# A minibinder for ribosomal protein uS8

The target is small ribosomal subunit protein uS8 from Buchnera aphidicola subsp. Baizongia pistaciae.

Target sequence: MSMQDPIADMLTRIRNGQFASKISVIMPSSKLKVKISILLKEEGYIKDFSVNSTNKPILEIFLKYFRSKPVIENITRVSSPSLRIYARNNKLPQVMSGLGIVIISTSQGVLTDQVARKKGLGGEIICNVS

Starting binder sequence: DELTREEKRFFLEFLKGMVEQYRRRRDPERLERFAKKAIKIMRKYFTTEEEKKKLEEFIEESKAIYEELKREQEERERRQ

Predicted complex (target, then binder):
């Protein structure tokens, strides 16, 4: 299948890398992927990330493990190109946060659902991480 | 109603996707913990007869996967 959802590809590479116990995974860089990586690092789900400053930027995400188990138990795409899910006018992100953090793309950046609600911001629901 | 019909449909498909991820990881203990949380949430929001049928289907499917994984785990332990 050609990649119609670069974010779903990112999440799949992370899951597959953790299953294979890899130190890191690589992928083409993008602004949204970098913003998600910043949040994953801030929330303690990845060890680190870096962007290779070439003419085709590469994002490398350094995976995090505790006692030989991946720190990320599950990371799952919520919005897709065929069905965008927005936080402002429904309770879905609050319900989903009972399963783990919910990452939302807002006008003020990529935030957790908890932070976005505290700031009164809505946006597209990107993924759920637990 | 706190969730629309379409949001409930999406949420159920999302939950099934998460169960499949735990199945592929061969982790029955984390699947069980996840399924218990998911079922508790579904009981709160899936209240019509149609929705309760979908809840029961999810429960049965999750139990079947859990038992499959436990059988595989026990067989590996016996072979060692």
């Amino acid at each position: 299948m050609s990649m119609q959802d670069p974010i779903a590809d990112m999440l799949t590479r992370i899951r597959n890398g953790q299953f294979a116990s890899k130190i890191s995974v690589i992928m083409p860089s993008s602004k949204l992927k970098v913003k998600i990586s910043i949040l994953l690092k801030e929330e303690g789900y990845i060890k680190d990330f870096s962007v290779n400053s070439t003419n085709k930027p590469i994002l490398e995400i350094f995976l995090k493990y505790f006692r030989s188990k991946p720190v990320i138990e599950n990371i799952t795409r919520v919005s897709s190109p065929s069905l965008r899910i927005y936080a402002r006018n429904n309770k879905l992100p609050q319900v989903m946060s009972g399963l783990g953090i919910v990452i939302i793309s807002t006008s003020q950046g990529v935030l957790t659902d908890q932070v976005a609600r505290k700031k009164g911001l809505g946006g597209e629901i990107i993924c759920n991480v637990s | 109603d706190e969730l629309t019909r379409e949001e409930k449909r999406f949420f159920l498909e999302f939950l099934k996707g998460m169960v499949e991820q735990y199945r592929r990881r061969r982790d029955p203990e984390r699947l069980e913990r996840f399924a218990k949380k998911a079922i508790k949430i579904m009981r709160k929001y899936f209240t019509t007869e149609e929705e309760k049928k979908k809840l029961e289907e999810f429960i049965e499917e999750s139990k079947a996967i859990y038992e499959e994984l436990k059988r595989e785990q026990e067989e590996r332990e016996r072979r060692q």

All structures and outcomes here come from computation and, though plausible, have not been checked by experiment.

## Helix 1 and the target's strands

Step 1 makes two swaps in the starting binder, Arg24Glu and Ala35Leu. Arg24 only grazes target Phe19, and Ala35 has no lasting target contact. Computed binding goes up, and this design becomes the parent, the running best on which later swaps are made. Neither new residue adds a contact, though binder Gln21 gains a hydrogen bond to the backbone of target Ile75. Any benefit is probably indirect.

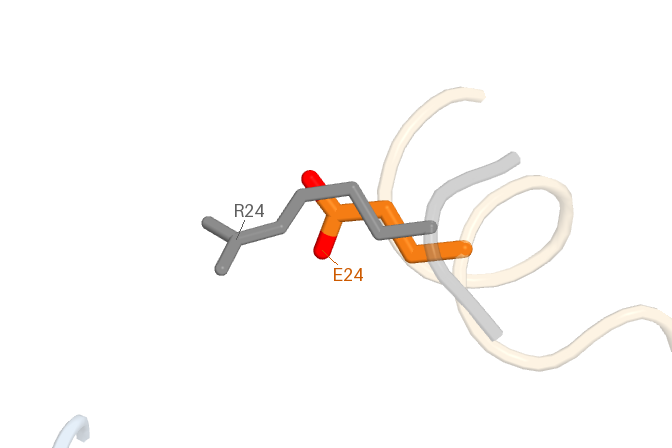
Arg24Glu, with no target residue near enough to draw; close-ups show old side chains in gray, new ones in orange and target residues in blue. Each close-up shows one of several predicted models, with close polar atoms joined by dashes; the text goes by what most predictions agree on, which may be fewer bonds.

Step 2 combines Phe14His, Met18Asn, Arg25His and Phe34Ile. Phe14 lies against target Thr76, Val78, Met96 and Asn128, while Met18 packs and forms a backbone hydrogen bond with target Asn74. Arg25 brushes the area around target Phe19, and Phe34 rests on target Leu99. The variant is expected to be a much weaker binder, and the parent stays. No reliable pose emerges. Burying polar groups at 14 and 18 may be costly, but no swap is tested alone.

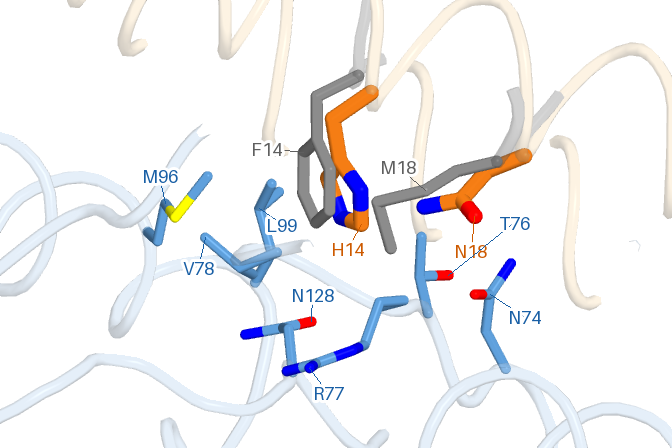
Phe14His and Met18Asn, overlaid on the parent's pose near target Asn74, Thr76, Val78 and Met96.

Step 3 brings Phe10Ile, Phe14Leu, Ile39Val and Glu60Arg. Phe10 touches target Val78, Ile85, Leu92 and Met96, beside Phe14's patch; residues 39 and 60 make no steady contact. Predicted binding is improved, and all four swaps enter the parent. Ile10 keeps target Ile85 and Leu92, and Leu14 keeps Thr76 and Met96. Binder Met18 now reaches target Asn128, and binder Tyr22 hydrogen-bonds to target Glu73. Smaller hydrophobic side chains may let helix 1 settle more snugly.

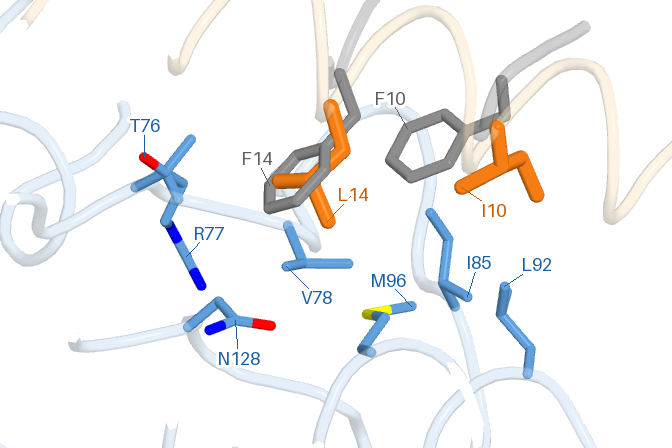
Phe14Leu and Phe10Ile beside target Thr76, Val78, Ile85, Leu92 and Met96.

Step 4 tries Glu7Leu, Ile10Met, Leu15Ala and Gln21Leu. Glu7 hydrogen-bonds to target Asn90 and leans on Leu92, which Ile10 also touches, and Leu15 skims target Leu99. Gln21 lies against target Arg15 and Asn74, with hydrogen bonds to Thr76 and the Ile75 backbone. Computed binding drops sharply, so the set is discarded. The pose is uncertain. One plausible cause is that leucine cannot make Gln21's hydrogen bonds.

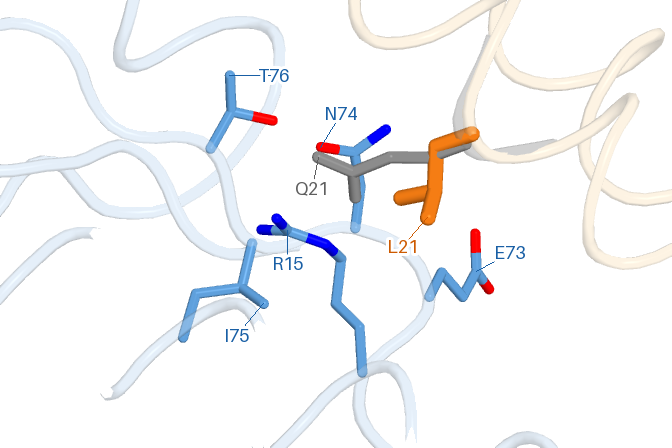
Gln21Leu, overlaid on the parent's pose near target Arg15, Asn74, Ile75 and Thr76.

## The charged edge and the hydrophobic patch

Step 5 pairs Arg25Ile with Arg30Ile. Arg25 hydrogen-bonds to the backbone of target Ile72. Arg30 forms a salt bridge with target Glu73, packs against Lys69 and donates a hydrogen bond to the Pro70 backbone. The pair is expected to hurt badly and is not kept. The model cannot place the binder with confidence, perhaps because isoleucine offers neither the charge nor the reach of Arg30.

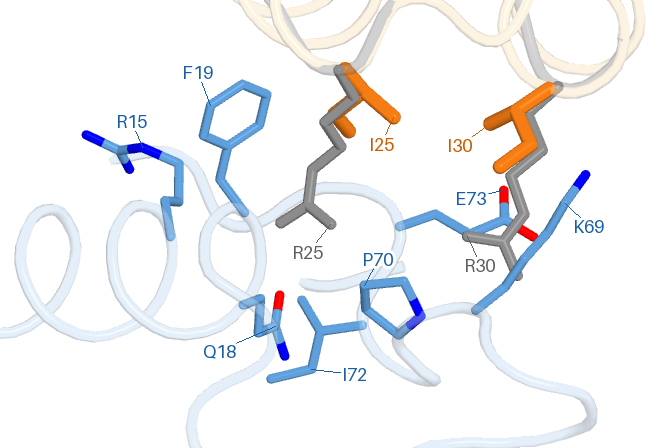
Arg25Ile and Arg30Ile, overlaid on the parent's pose near target Lys69, Pro70, Ile72 and Glu73.

Step 6 introduces Ile10Glu, Leu15Ile, Glu24Asn and Asp27Glu. Ile10 sits on target Ile85 and Leu92, and Asp27 pairs with target Lys69; Leu15 and Glu24 are marginal contacts. This variant underperforms the parent in silico and is set aside. Glu10 turns to hydrogen-bond with target Ser79 and Ser80, and Glu27 loses the salt bridge. The new polar contacts apparently fail to repay the lost packing and charge pairing.

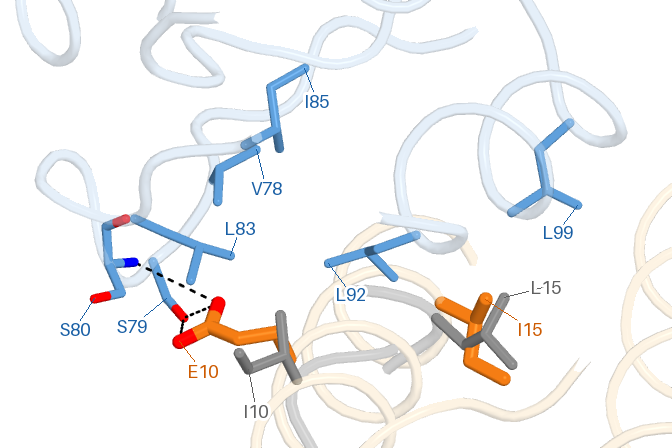
Ile10Glu and Leu15Ile with target Ser79, Ser80, Ile85, Leu92 and Leu99.

Step 7 tests Glu7Lys and Phe34Leu. Glu7 meets target Asn90 and Leu92, and Phe34 covers target Leu99. Predicted binding is greatly reduced, leaving the parent in place. No dependable pose is found. Lys7 might be repelled by nearby target Lys91, or Leu34 might fill too little space.

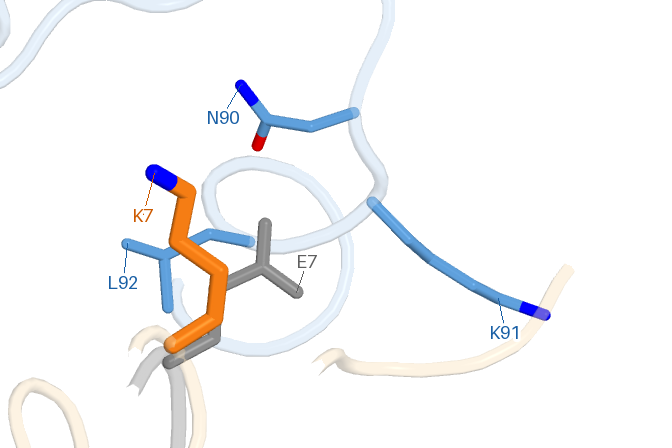
Glu7Lys beside target Asn90, Lys91 and Leu92.

Step 8 swaps Leu3Glu and Gln21His. Leu3 nestles against target Lys91, Leu92 and Val95, while Gln21 bonds to target Ile75 and Thr76. A far weaker binder is expected, and both swaps are dropped. The binder's placement is unresolved. Glutamate would put charge on a greasy surface, and histidine may not reproduce glutamine's hydrogen-bond geometry.

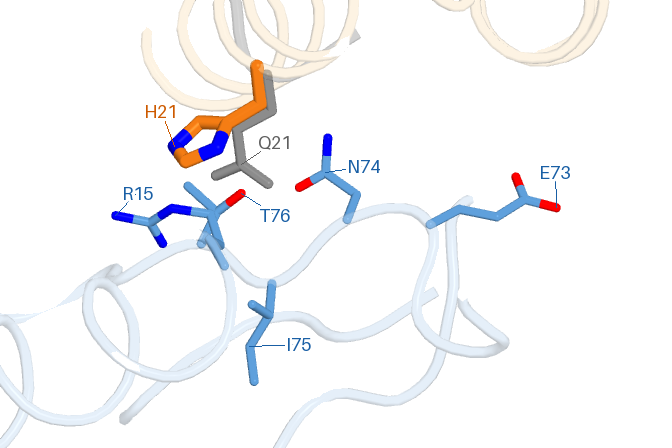
Gln21His, overlaid on the parent's pose near target Arg15, Asn74, Ile75 and Thr76.

Step 9 makes Tyr22Ala and Asp27Lys. Tyr22 packs and hydrogen-bonds with target Glu73, and Asp27 forms the salt bridge to target Lys69. Computed binding falls steeply, and the parent holds. With no trustworthy pose, the reason is conjecture: alanine cannot reach Glu73, and lysine would face a like charge.

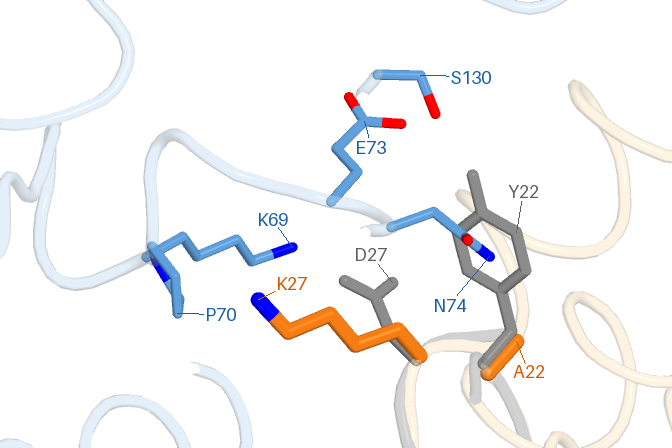
Tyr22Ala and Asp27Lys, overlaid on the parent's pose near target Lys69 and Glu73.

Step 10 combines Arg30Val and Ile41Lys. Arg30 spans target Lys69, Pro70 and Glu73; Ile41, on helix 2, rests against target Gly98 and Leu99. The variant badly underperforms in silico and goes no further. It finds no convincing pose. The swaps remove a charge from a polar site and add one to a nonpolar site, and either could be responsible.

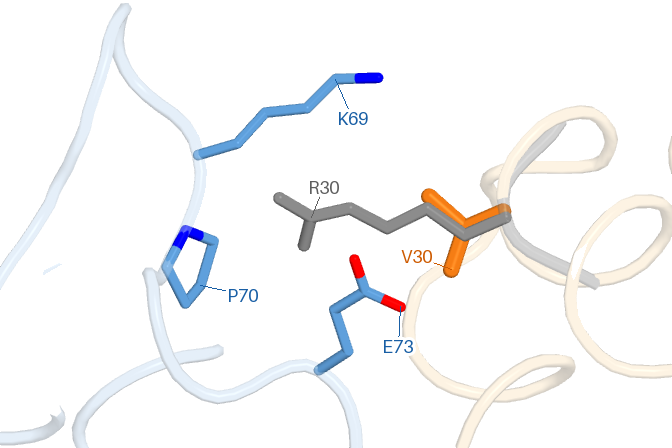
Arg30Val, overlaid on the parent's pose near target Lys69, Pro70 and Glu73.

## The contact face of helix 1

Step 11 tries Phe11Leu and Gln21Tyr. Phe11 sits among target Leu92, Val95, Met96 and Leu99, and Gln21 holds its hydrogen bonds to target Ile75 and Thr76. Predicted binding is reduced, so the parent remains. Leu11 only skims the patch, and Tyr21 packs against target Arg15, Glu73 and Asn74 without those bonds. Both losses probably contribute.

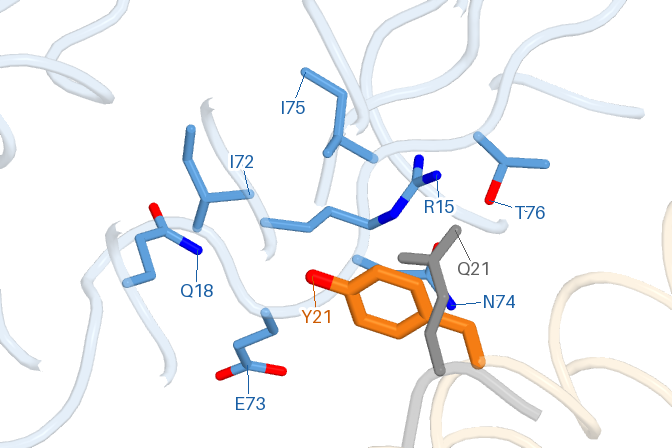
Gln21Tyr among target Arg15, Glu73, Asn74, Ile75 and Thr76.

Step 12 brings Arg9His and Leu14Ala. Arg9 grazes target Leu83, and Leu14 packs against target Thr76 and Met96. These swaps are expected to hurt and are left behind. His9 has no steady contact, Ala14 hardly reaches its partners, and binder Met18 loses target Leu99. Alanine likely leaves a gap that leucine fills.

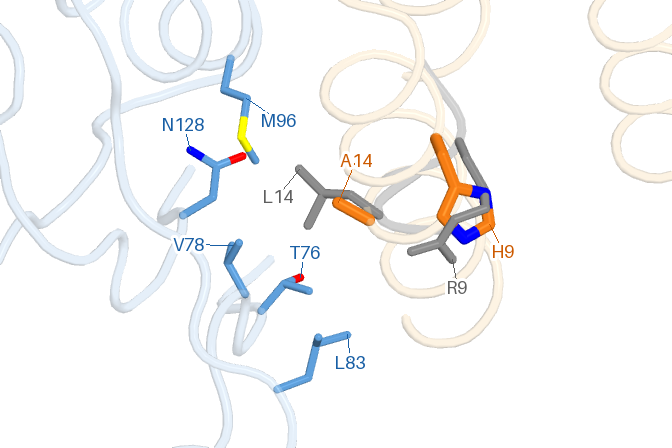
Leu14Ala and Arg9His near target Thr76, Leu83 and Met96.

Step 13 pairs Leu15Trp with Phe34Asp. Leu15 lightly touches target Leu99, and Phe34 packs against it. Computed binding goes down a long way, and the parent is retained. The complex has no well-defined pose. Tryptophan may crowd the site, while aspartate would be poorly solvated against a leucine.

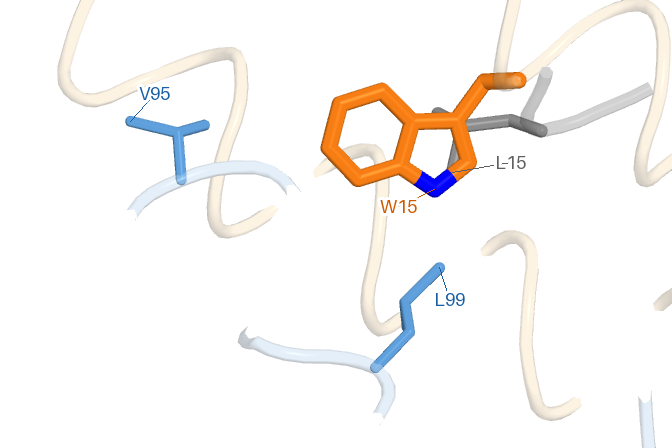
Leu15Trp near target Val95 and Leu99.

Step 14 tests Glu7Ile and Ile10Asn. Both old residues touch target Leu92; Glu7 also bonds to Asn90, and Ile10 packs against Ile85. The result is expected to be a weaker binder and is not adopted. Ile7 keeps the packing without the hydrogen bond, while Asn10 just brushes target Ile85. As in step 6, a polar residue at 10 seems to give up useful hydrophobic contact.

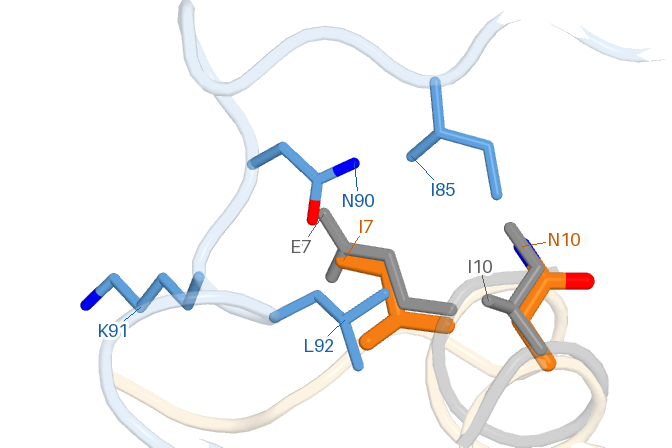
Glu7Ile and Ile10Asn beside target Ile85, Asn90 and Leu92.

Step 15 makes Glu7Gln and Gly17Lys. Glu7 contacts target Asn90 and Leu92, and Gly17 has no steady partner. This design outperforms the parent in silico and replaces it. Gln7 retains only target Leu92, so the Asn90 hydrogen bond appears dispensable. Lys17 packs against target Thr76, and binder Glu24 and Arg25 settle onto target Phe19. Replacing glycine may also steady the helix, though the two swaps' effects cannot be separated.

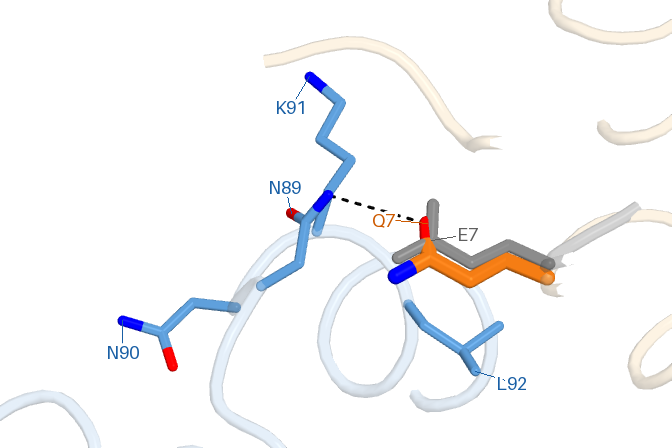
Glu7Gln beside target Asn90, Lys91 and Leu92.

## Helix 2 and the rim

Step 16 introduces Arg33Lys and Ala38Thr. Arg33 forms a salt bridge with target Glu73, and Ala38 sits just within reach of target Leu99. Predicted binding is much reduced, and neither swap is kept. Both new residues lack steady target contacts, and binder Met18 loses its backbone hydrogen bond to target Asn74. Lysine may be too short for the bridge, or branched threonine may disturb helix packing.

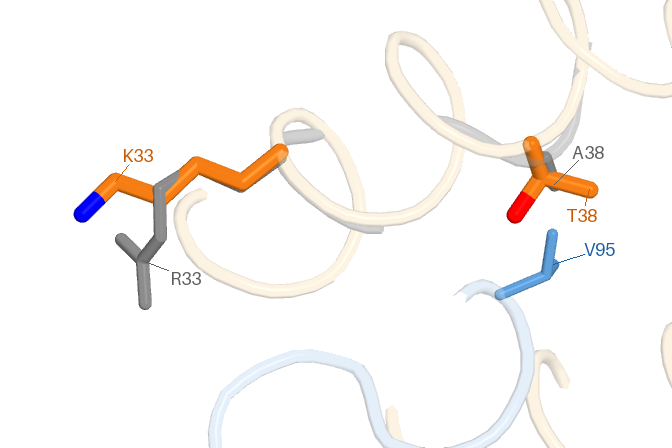
Arg33Lys and Ala38Thr, with the parent overlaid on the new pose and target Val95 drawn.

Step 17 swaps Asp1Arg and Ile41Asp. Asp1 makes a backbone hydrogen bond with target Lys91, and Ile41 lies against target Gly98 and Leu99. The pair is expected to hurt severely, so the parent stands. No clear pose results. As in step 10, charge at 41 may clash with a nonpolar surface, and Arg1 could also repel target Lys91.

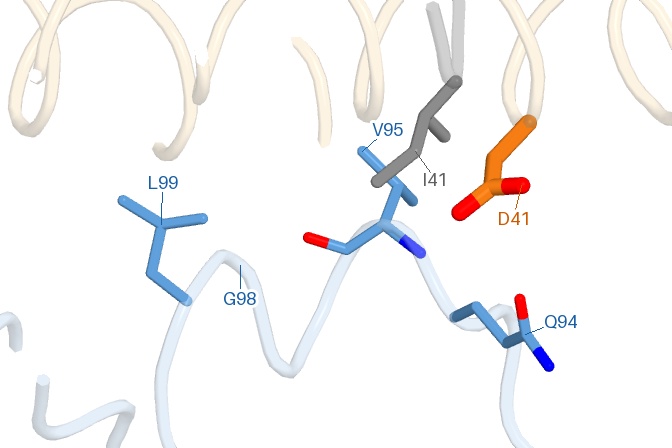
Ile41Asp near target Val95, Gly98 and Leu99.

Step 18 combines Arg25Ser and Glu51Asp. Arg25 packs against target Phe19 and Pro70 and bonds to the Ile72 backbone; Glu51, on helix 3, has no steady contact. Computed binding goes up, and both swaps are kept. Neither new residue holds a target contact, and binder Glu24 loses target Phe19, so the contacts do not explain the gain. Arg25 appears unnecessary, which points toward Arg30Ile as the problem in step 5.

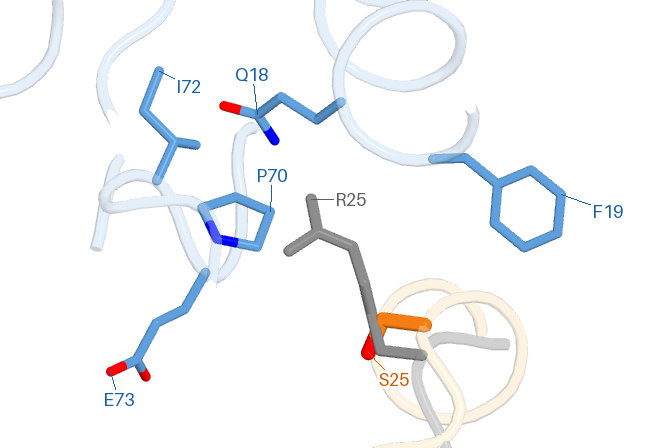
Arg25Ser near target Phe19, Pro70, Ile72 and Glu73.

## What the target wants

The best design carries the swaps from steps 1, 3, 15 and 18. It has a confidently modelled interface and is expected to be a much stronger binder than the start.

Final binder sequence: DELTREQKRIFLELLKKMVEQYRESRDPERLERFLKKAVKIMRKYFTTEEDKKKLEEFIRESKAIYEELKREQEERERRQ

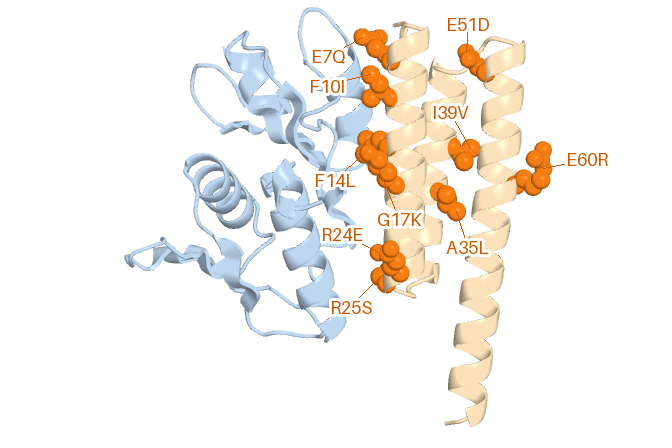
The final complex, with the target in pale blue, the binder in pale orange and side chains changed from the start as orange spheres.

Every step changes several residues, so preferences at single positions are inferences. The predictions favor hydrophobic cover over target Leu92, Val95, Met96 and Leu99, supplied by binder Leu3, Phe11, Phe34, Ile41 and Tyr45. Medium aliphatic side chains suit binder positions 10 and 14, while 11 and 34 do best as phenylalanine.

Along the target's strand, they favor binder Gln21 for hydrogen bonds to Ile75 and Thr76, with Met18 against Asn74 and Lys17 against Thr76. At the charged edge, they favor binder Tyr22, Arg30 and Arg33 around target Glu73, and Asp27 opposite target Lys69. Binder position 7 accepts glutamine, and 25 can be as small as serine.

The predictions disfavor polar or charged residues on the hydrophobic face, shrinking position 14 to alanine, and replacing Gln21 or Arg30. Even the conservative swaps Asp27Glu and Arg33Lys come with lost salt bridges, so side-chain length and shape seem to matter alongside charge.